User: The target is a DUF6538 domain-containing protein from Desulfovibrionaceae: MPRIARSPNHLYLKGTTYYFRHVVPSALRHSLGRSEIRMSLRTGYLAEARPKARILASCVKQVLTCQFTRSSV
The starting design is a 90-residue minibinder: SKKEKIVELAEKVLKRILKALGGEPDEDDIESVDTLVAIIGLIAKKDVKEAAKLLKFILDAFKQVYDDEEVEKIVDEGKEEIDEIIEEDD

Predicted structure:
């Protein structure tokens, strides 16, 4: 049990299916109305889900960093 | 405008990918696509070429994650449409 890896905060089990999750930075939550991005990975196997979650996390971080590092006018 | 076309394409392509994955997309999947489209729209207001690059990055990530022949087709077609929008001379 597993408060294990700090990096897998991007993964959770919902029923029998793993989901990717990523927090939305607080600066964007008000305008977007959401606190997390969550998507089904369509697998019940952790060994399949882990690399998929890392791919999506890298993608989402890049998208958020682009918006986040641009100061709004 | 190019920014409106990029945002419309983002919504279209990402929702087609969810539909192609079979079954019914659940509410979390749909809401997350809407969130990604909204972020792409915020970026496109300032730099439509950067929004296009990030949309391609999202599409490539989905292609890798959902290793599915129909998803691959949707991604490849979407990337061509992104290029056409960005390269329009209108």
């Amino acid at each position: 049990m597993p408060r294990i890896a700090r990096s897998p905060n991007h993964l959770y089990l919902k029923g029998t299916t793993y989901y990717f999750r990523h927090v939305v930075p607080s600066a964007l939550r008000h305008s977007l109305g959401r606190s997390e991005i969550r998507m089904s990975l369509r697998t019940g196997y952790l060994a399949e889900a882990r690399p998929k979650a890392r791919i999506l996390a890298s993608c989402v971080k890049q998208v958020l960093t682009c918006q986040f590092t641009r100061s709004s006018v | 405008s190019k920014k409106e076309k990029i945002v419309e394409l983002a919504e279209k392509v990402l929702k087609r990918i969810l539909k192609a994955l079979g079954g019914e997309p659940d509410e979390d999947d749909i809401e997350s696509v809407d969130t990604l489209v909204a972020i792409i729209g915020l970026i496109a207001k300032k730099d439509v070429k950067e929004a296009a690059k990030l949309l391609k990055f999202i599409l490539d990530a989905f292609k890798q994650v959902y290793d599915d022949e129909e998803v691959e087709k949707i991604v490849d077609e979407g990337k061509e449409e992104i290029d056409e929008i960005i390269e329009e001379d209108d």
Where do they meet?

Expert: The binder's second and third helices cover a largely nonpolar target surface including L32, M39, I55, L56, C59 and V63. Alongside, binder carboxylates pair with target K14, R34 and R38, and polar groups reach the backbone of the target strand at R38 and S40. All structures and changes in binding described here are computed, not measured.

User: With that as the baseline, what do binder substitutions L18I and V65L do?

Expert: The modelled interface deteriorates sharply. In helix 3, L65 keeps valine's contacts with target K52, I55 and L56 but loses the backbone hydrogen bond to K52. In helix 1, I18 gains one to target R42. Leucine may fit poorly at 65, though neither substitution is isolated. The baseline stays.

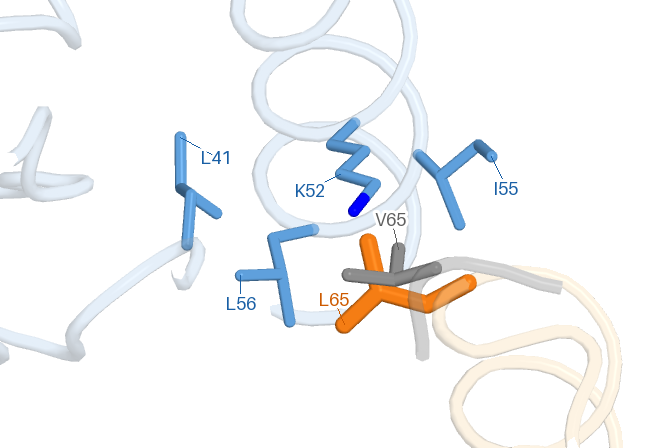
V65L beside target K52, I55 and L56, with the old side chain gray, the new one orange and the target blue. Here and below, any dashes link polar atoms that lie close in one sampled model; the text goes by what most predictions agree on, which may be fewer bonds.

User: What about A38R and I39A, in helix 2?

Expert: Predicted affinity increases, and both enter the baseline. R38 lies against target L32, which alanine scarcely reached. A39 keeps L32, gives up target V63 and gains a backbone hydrogen bond to target Q67. Trading bulk between these neighbors may seat the helix better, but the credit belongs to the pair.

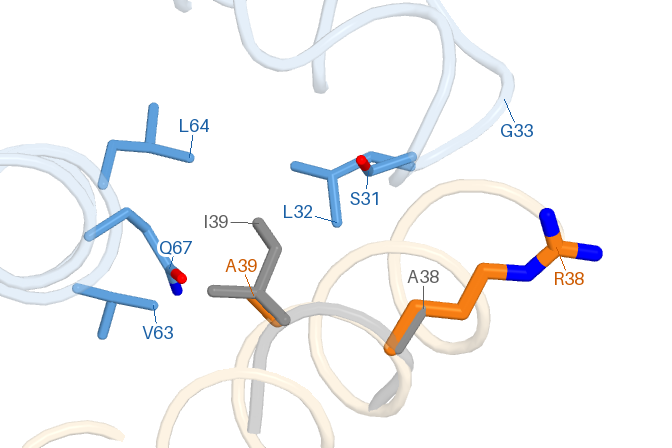
A38R and I39A near target L32, V63 and Q67.

User: And L21V with E31S?

Expert: The design scores level with the baseline, which stays. V21, in helix 1, touches target R42 as leucine did. S31, in helix 2, replaces the salt bridge to target R34 with a hydrogen bond, so that charge pair seems dispensable.

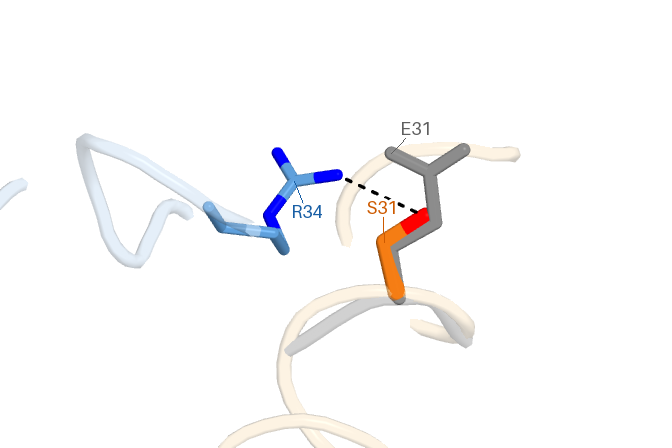
E31S beside target R34.

User: What happens with D29S and F57L?

Expert: The modelled interface improves, making this the new baseline. At the start of helix 2, S29 gives up a salt bridge to target R42, keeps the hydrogen bond to the target's S40 backbone and meets its M39. In helix 3, L57 covers target C59 and Q62 as phenylalanine did. Binder I43 also reaches target F68 and T69. Smaller side chains may let the helices settle, though neither substitution is tested alone.

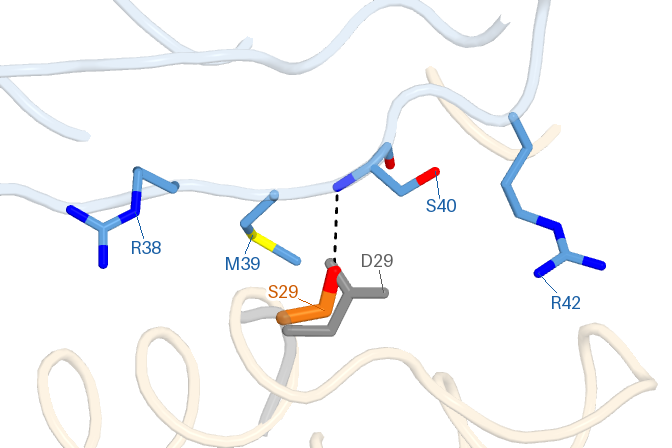
D29S near target M39, S40 and R42.

User: How do E31L and A39G fare?

Expert: Predicted affinity is essentially unchanged, so neither is kept. L31 rests against target R34 without a salt bridge. G39, lacking a side chain, loses target L32 but makes a backbone hydrogen bond to target Q67.

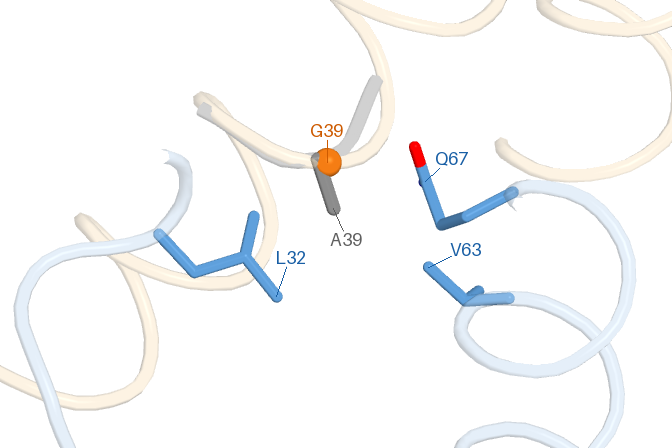
A39G near target L32, V63 and Q67.

User: L21M with K46R?

Expert: The pair is computed to be neutral, and the baseline holds. M21 preserves leucine's contact and backbone hydrogen bond with target R42. At the end of helix 2, R46 loses lysine's contact with target F68. Binder I43 and D47 also leave F68, suggesting it contributes little.

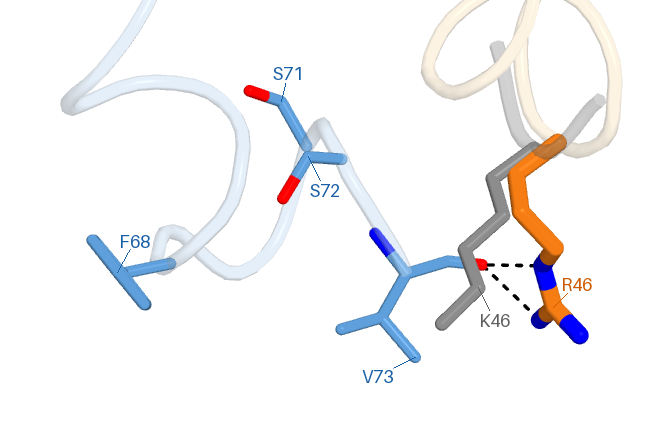
K46R near target F68.

User: What about L21A and S29D?

Expert: The design is about as likely to bind, by the model, and is not adopted. A21 largely withdraws from target R42, while D29 restores the salt bridge to it and retains the bond to the target's S40 backbone. These effects could offset each other, or both be small.

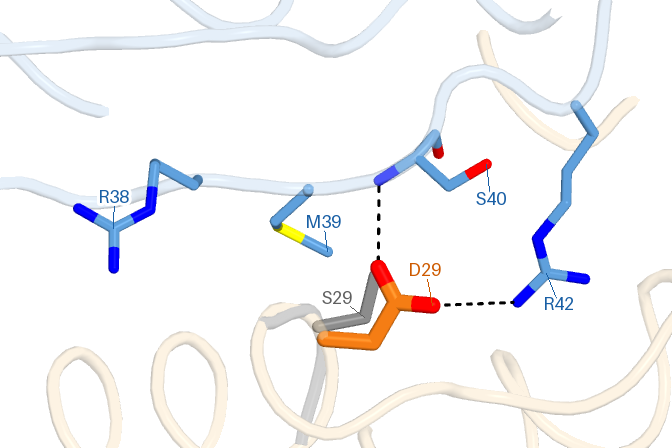
S29D beside target S40 and R42.

User: And D26P with R38Y?

Expert: This scores below the baseline and is dropped. Loop residue D26 only grazed the target, and proline makes no lasting contact. Y38 still touches target L32 but swaps arginine's hydrogen bond to that backbone for one to target S31. Further away, binder G22 and S29 lose their bonds to target R42 and S40. The ring may shift the binder, though proline could also disturb the loop.

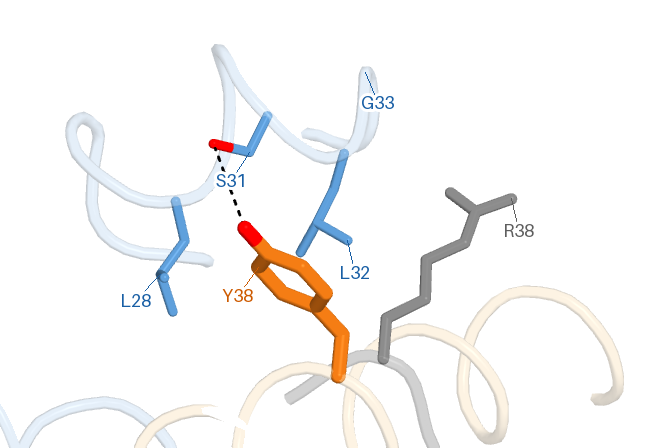
R38Y beside target S31 and L32.

User: What does K46R do alongside F62N?

Expert: Predicted affinity decreases, so the baseline stays. R46 moves from target F68 to R70. In helix 3, F62 lay against target M39 and L56, whereas N62 only brushes M39. Since K46R was tolerated earlier, the likelier cause is a small polar amide on this hydrophobic patch.

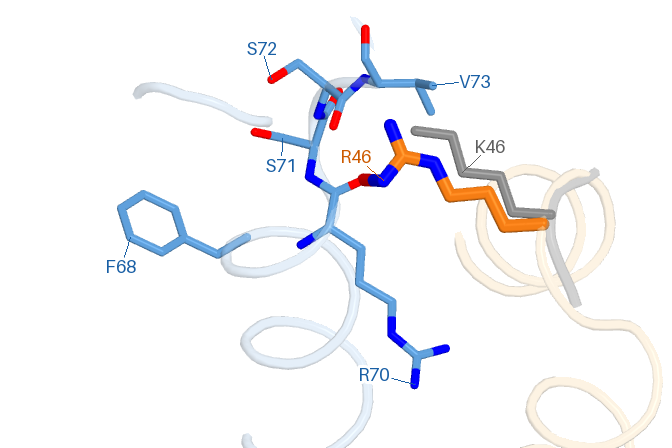
K46R near target F68 and R70.

User: And R38Y with I43V?

Expert: The combination is computed to be unfavorable and is set aside. Y38 touches target S31 and L32 without arginine's hydrogen bond. The shorter V43 keeps target C66 but loses F68 and T69. Binder G22 and S29 again lose their bonds to target R42 and S40, a recurrence that points toward tyrosine without isolating it.

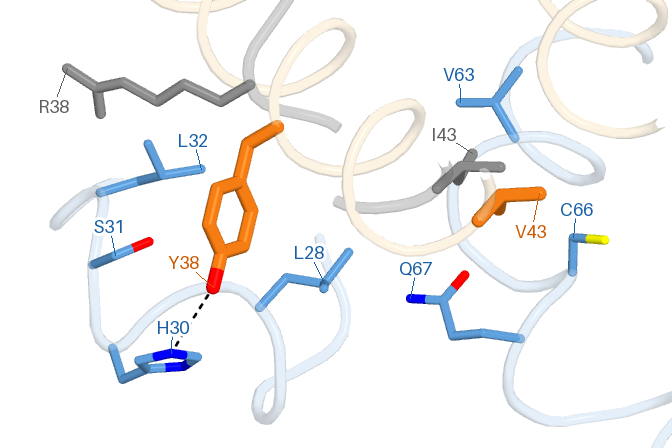
R38Y and I43V near target S31, L32 and C66.

User: What about S32A and Y66S?

Expert: The modelled interface is about as good, and the baseline remains. In helix 2, A32 lacks the hydroxyl that bonded to the target's R38 backbone. Loop residue S66 loses tyrosine's bond to the target's S40 backbone and its contacts with L41 and R42. The contacts don't explain why these losses cost so little.

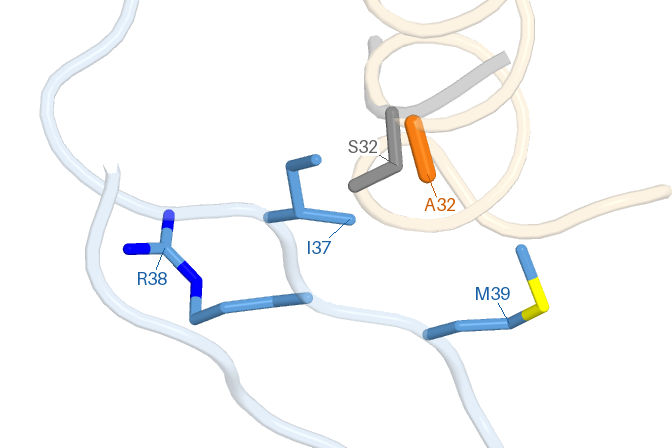
S32A beside target I37, R38 and M39.

User: How about R38E and A39H?

Expert: Predicted affinity holds steady, and neither is carried forward. E38 still lies along target L32 but loses the hydrogen bond to its backbone. The larger H39 reaches target L28, L32, V63 and L64 and bonds to the V63 backbone, which may compensate.

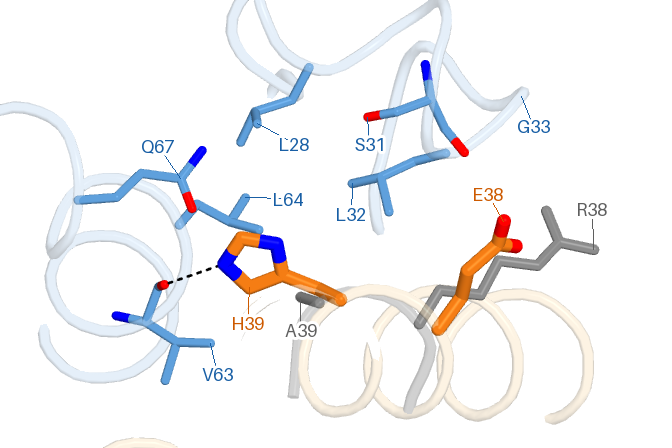
R38E and A39H near target L28, L32, V63 and L64.

User: E31I with F62L?

Expert: The design scores about the same, leaving the baseline in place. I31 touches target R34 without the salt bridge. L62 only skims target M39 and L56. Set beside asparagine, this suggests that nonpolar character matters more at 62 than an aromatic ring.

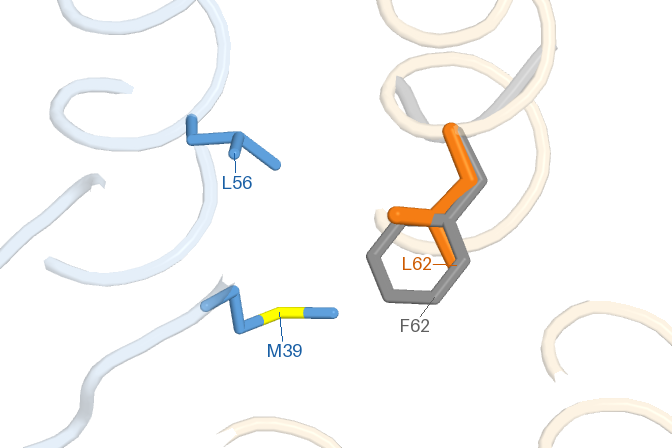
F62L beside target M39 and L56.

User: And L57I with Q64L, in helix 3?

Expert: Binding is no more or less likely, by the model, so the baseline stands. I57 keeps leucine's contacts with target C59 and Q62, and L64 meets target I55 as glutamine did. Neither appears to reach new surface.

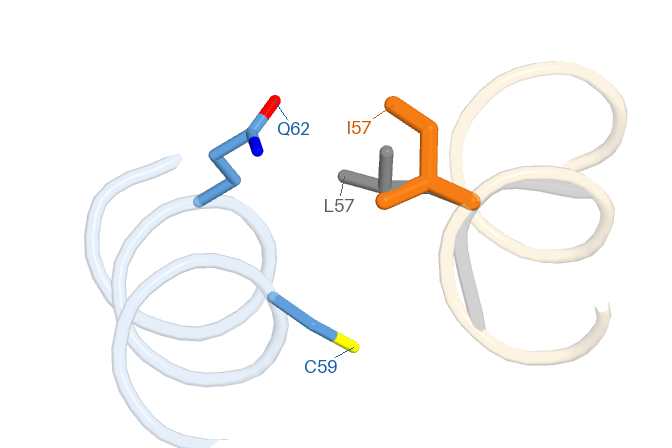
L57I beside target C59 and Q62.

User: What do S29D and L54K do together?

Expert: They are computed to make no real difference and are not kept. D29 holds the bond to the target's S40 backbone but leaves M39. In helix 3, K54 retains leucine's contacts with target Q62, V63 and C66, plausibly through its hydrocarbon stem.

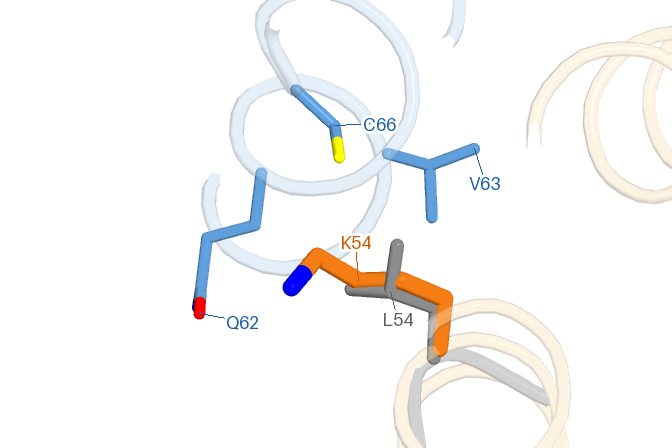
L54K near target Q62, V63 and C66.

User: And S29D with D47S?

Expert: Predicted affinity stays about level, so the baseline is retained. D29 bonds to the target's S40 backbone and pairs with its R42, while binder L21 and G22 lose their backbone bonds to R42. Loop residue S47 lets go of target F68. Aspartate's repeated tolerance at 29 hints that F57L mattered more in the earlier gain, though other substitutions always accompany it.

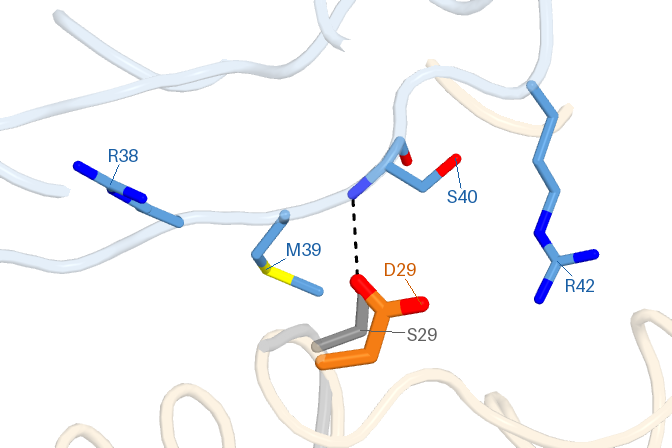
S29D near target M39, S40 and R42.

User: Which design is best overall, and what does this target want?

Expert: The best carries D29S, A38R, I39A and F57L, and scores above the start with a confidently modelled interface: SKKEKIVELAEKVLKRILKALGGEPDEDSIESVDTLVRAIGLIAKKDVKEAAKLLKLILDAFKQVYDDEEVEKIVDEGKEEIDEIIEEDD

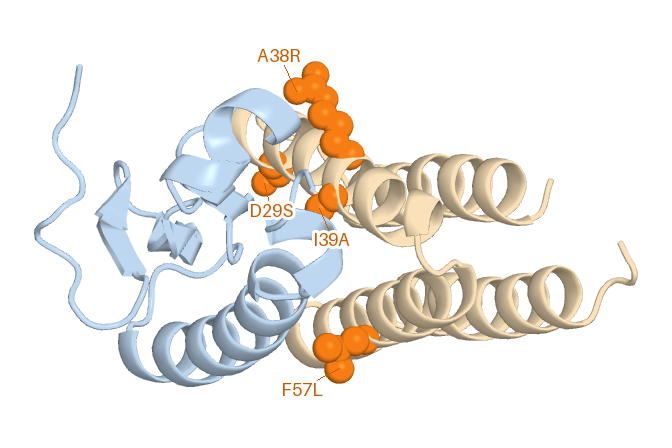
The whole final complex, with the target pale blue, the binder pale orange and side chains that differ from the start as orange spheres.

The predictions favor a nonpolar helix 3 face: phenylalanine or leucine at binder 62 toward target M39 and L56, leucine or isoleucine at 57 against target C59, and V65 against target K52, I55 and L56. Binder I58 and A61 complete that face but are never varied.

On helix 2, they favor R38 with A39 over target L32, although the E38 and H39 pair does about as well, and serine or aspartate at 29 to bond with the target's S40 backbone. Binder D28, also never varied, pairs with target K14 and R38. Positions 21 and 31 accept varied side chains.

The predictions argue against tyrosine at 38, asparagine at 62 and especially L18I with V65L, bearing in mind that each is seen only in a paired substitution.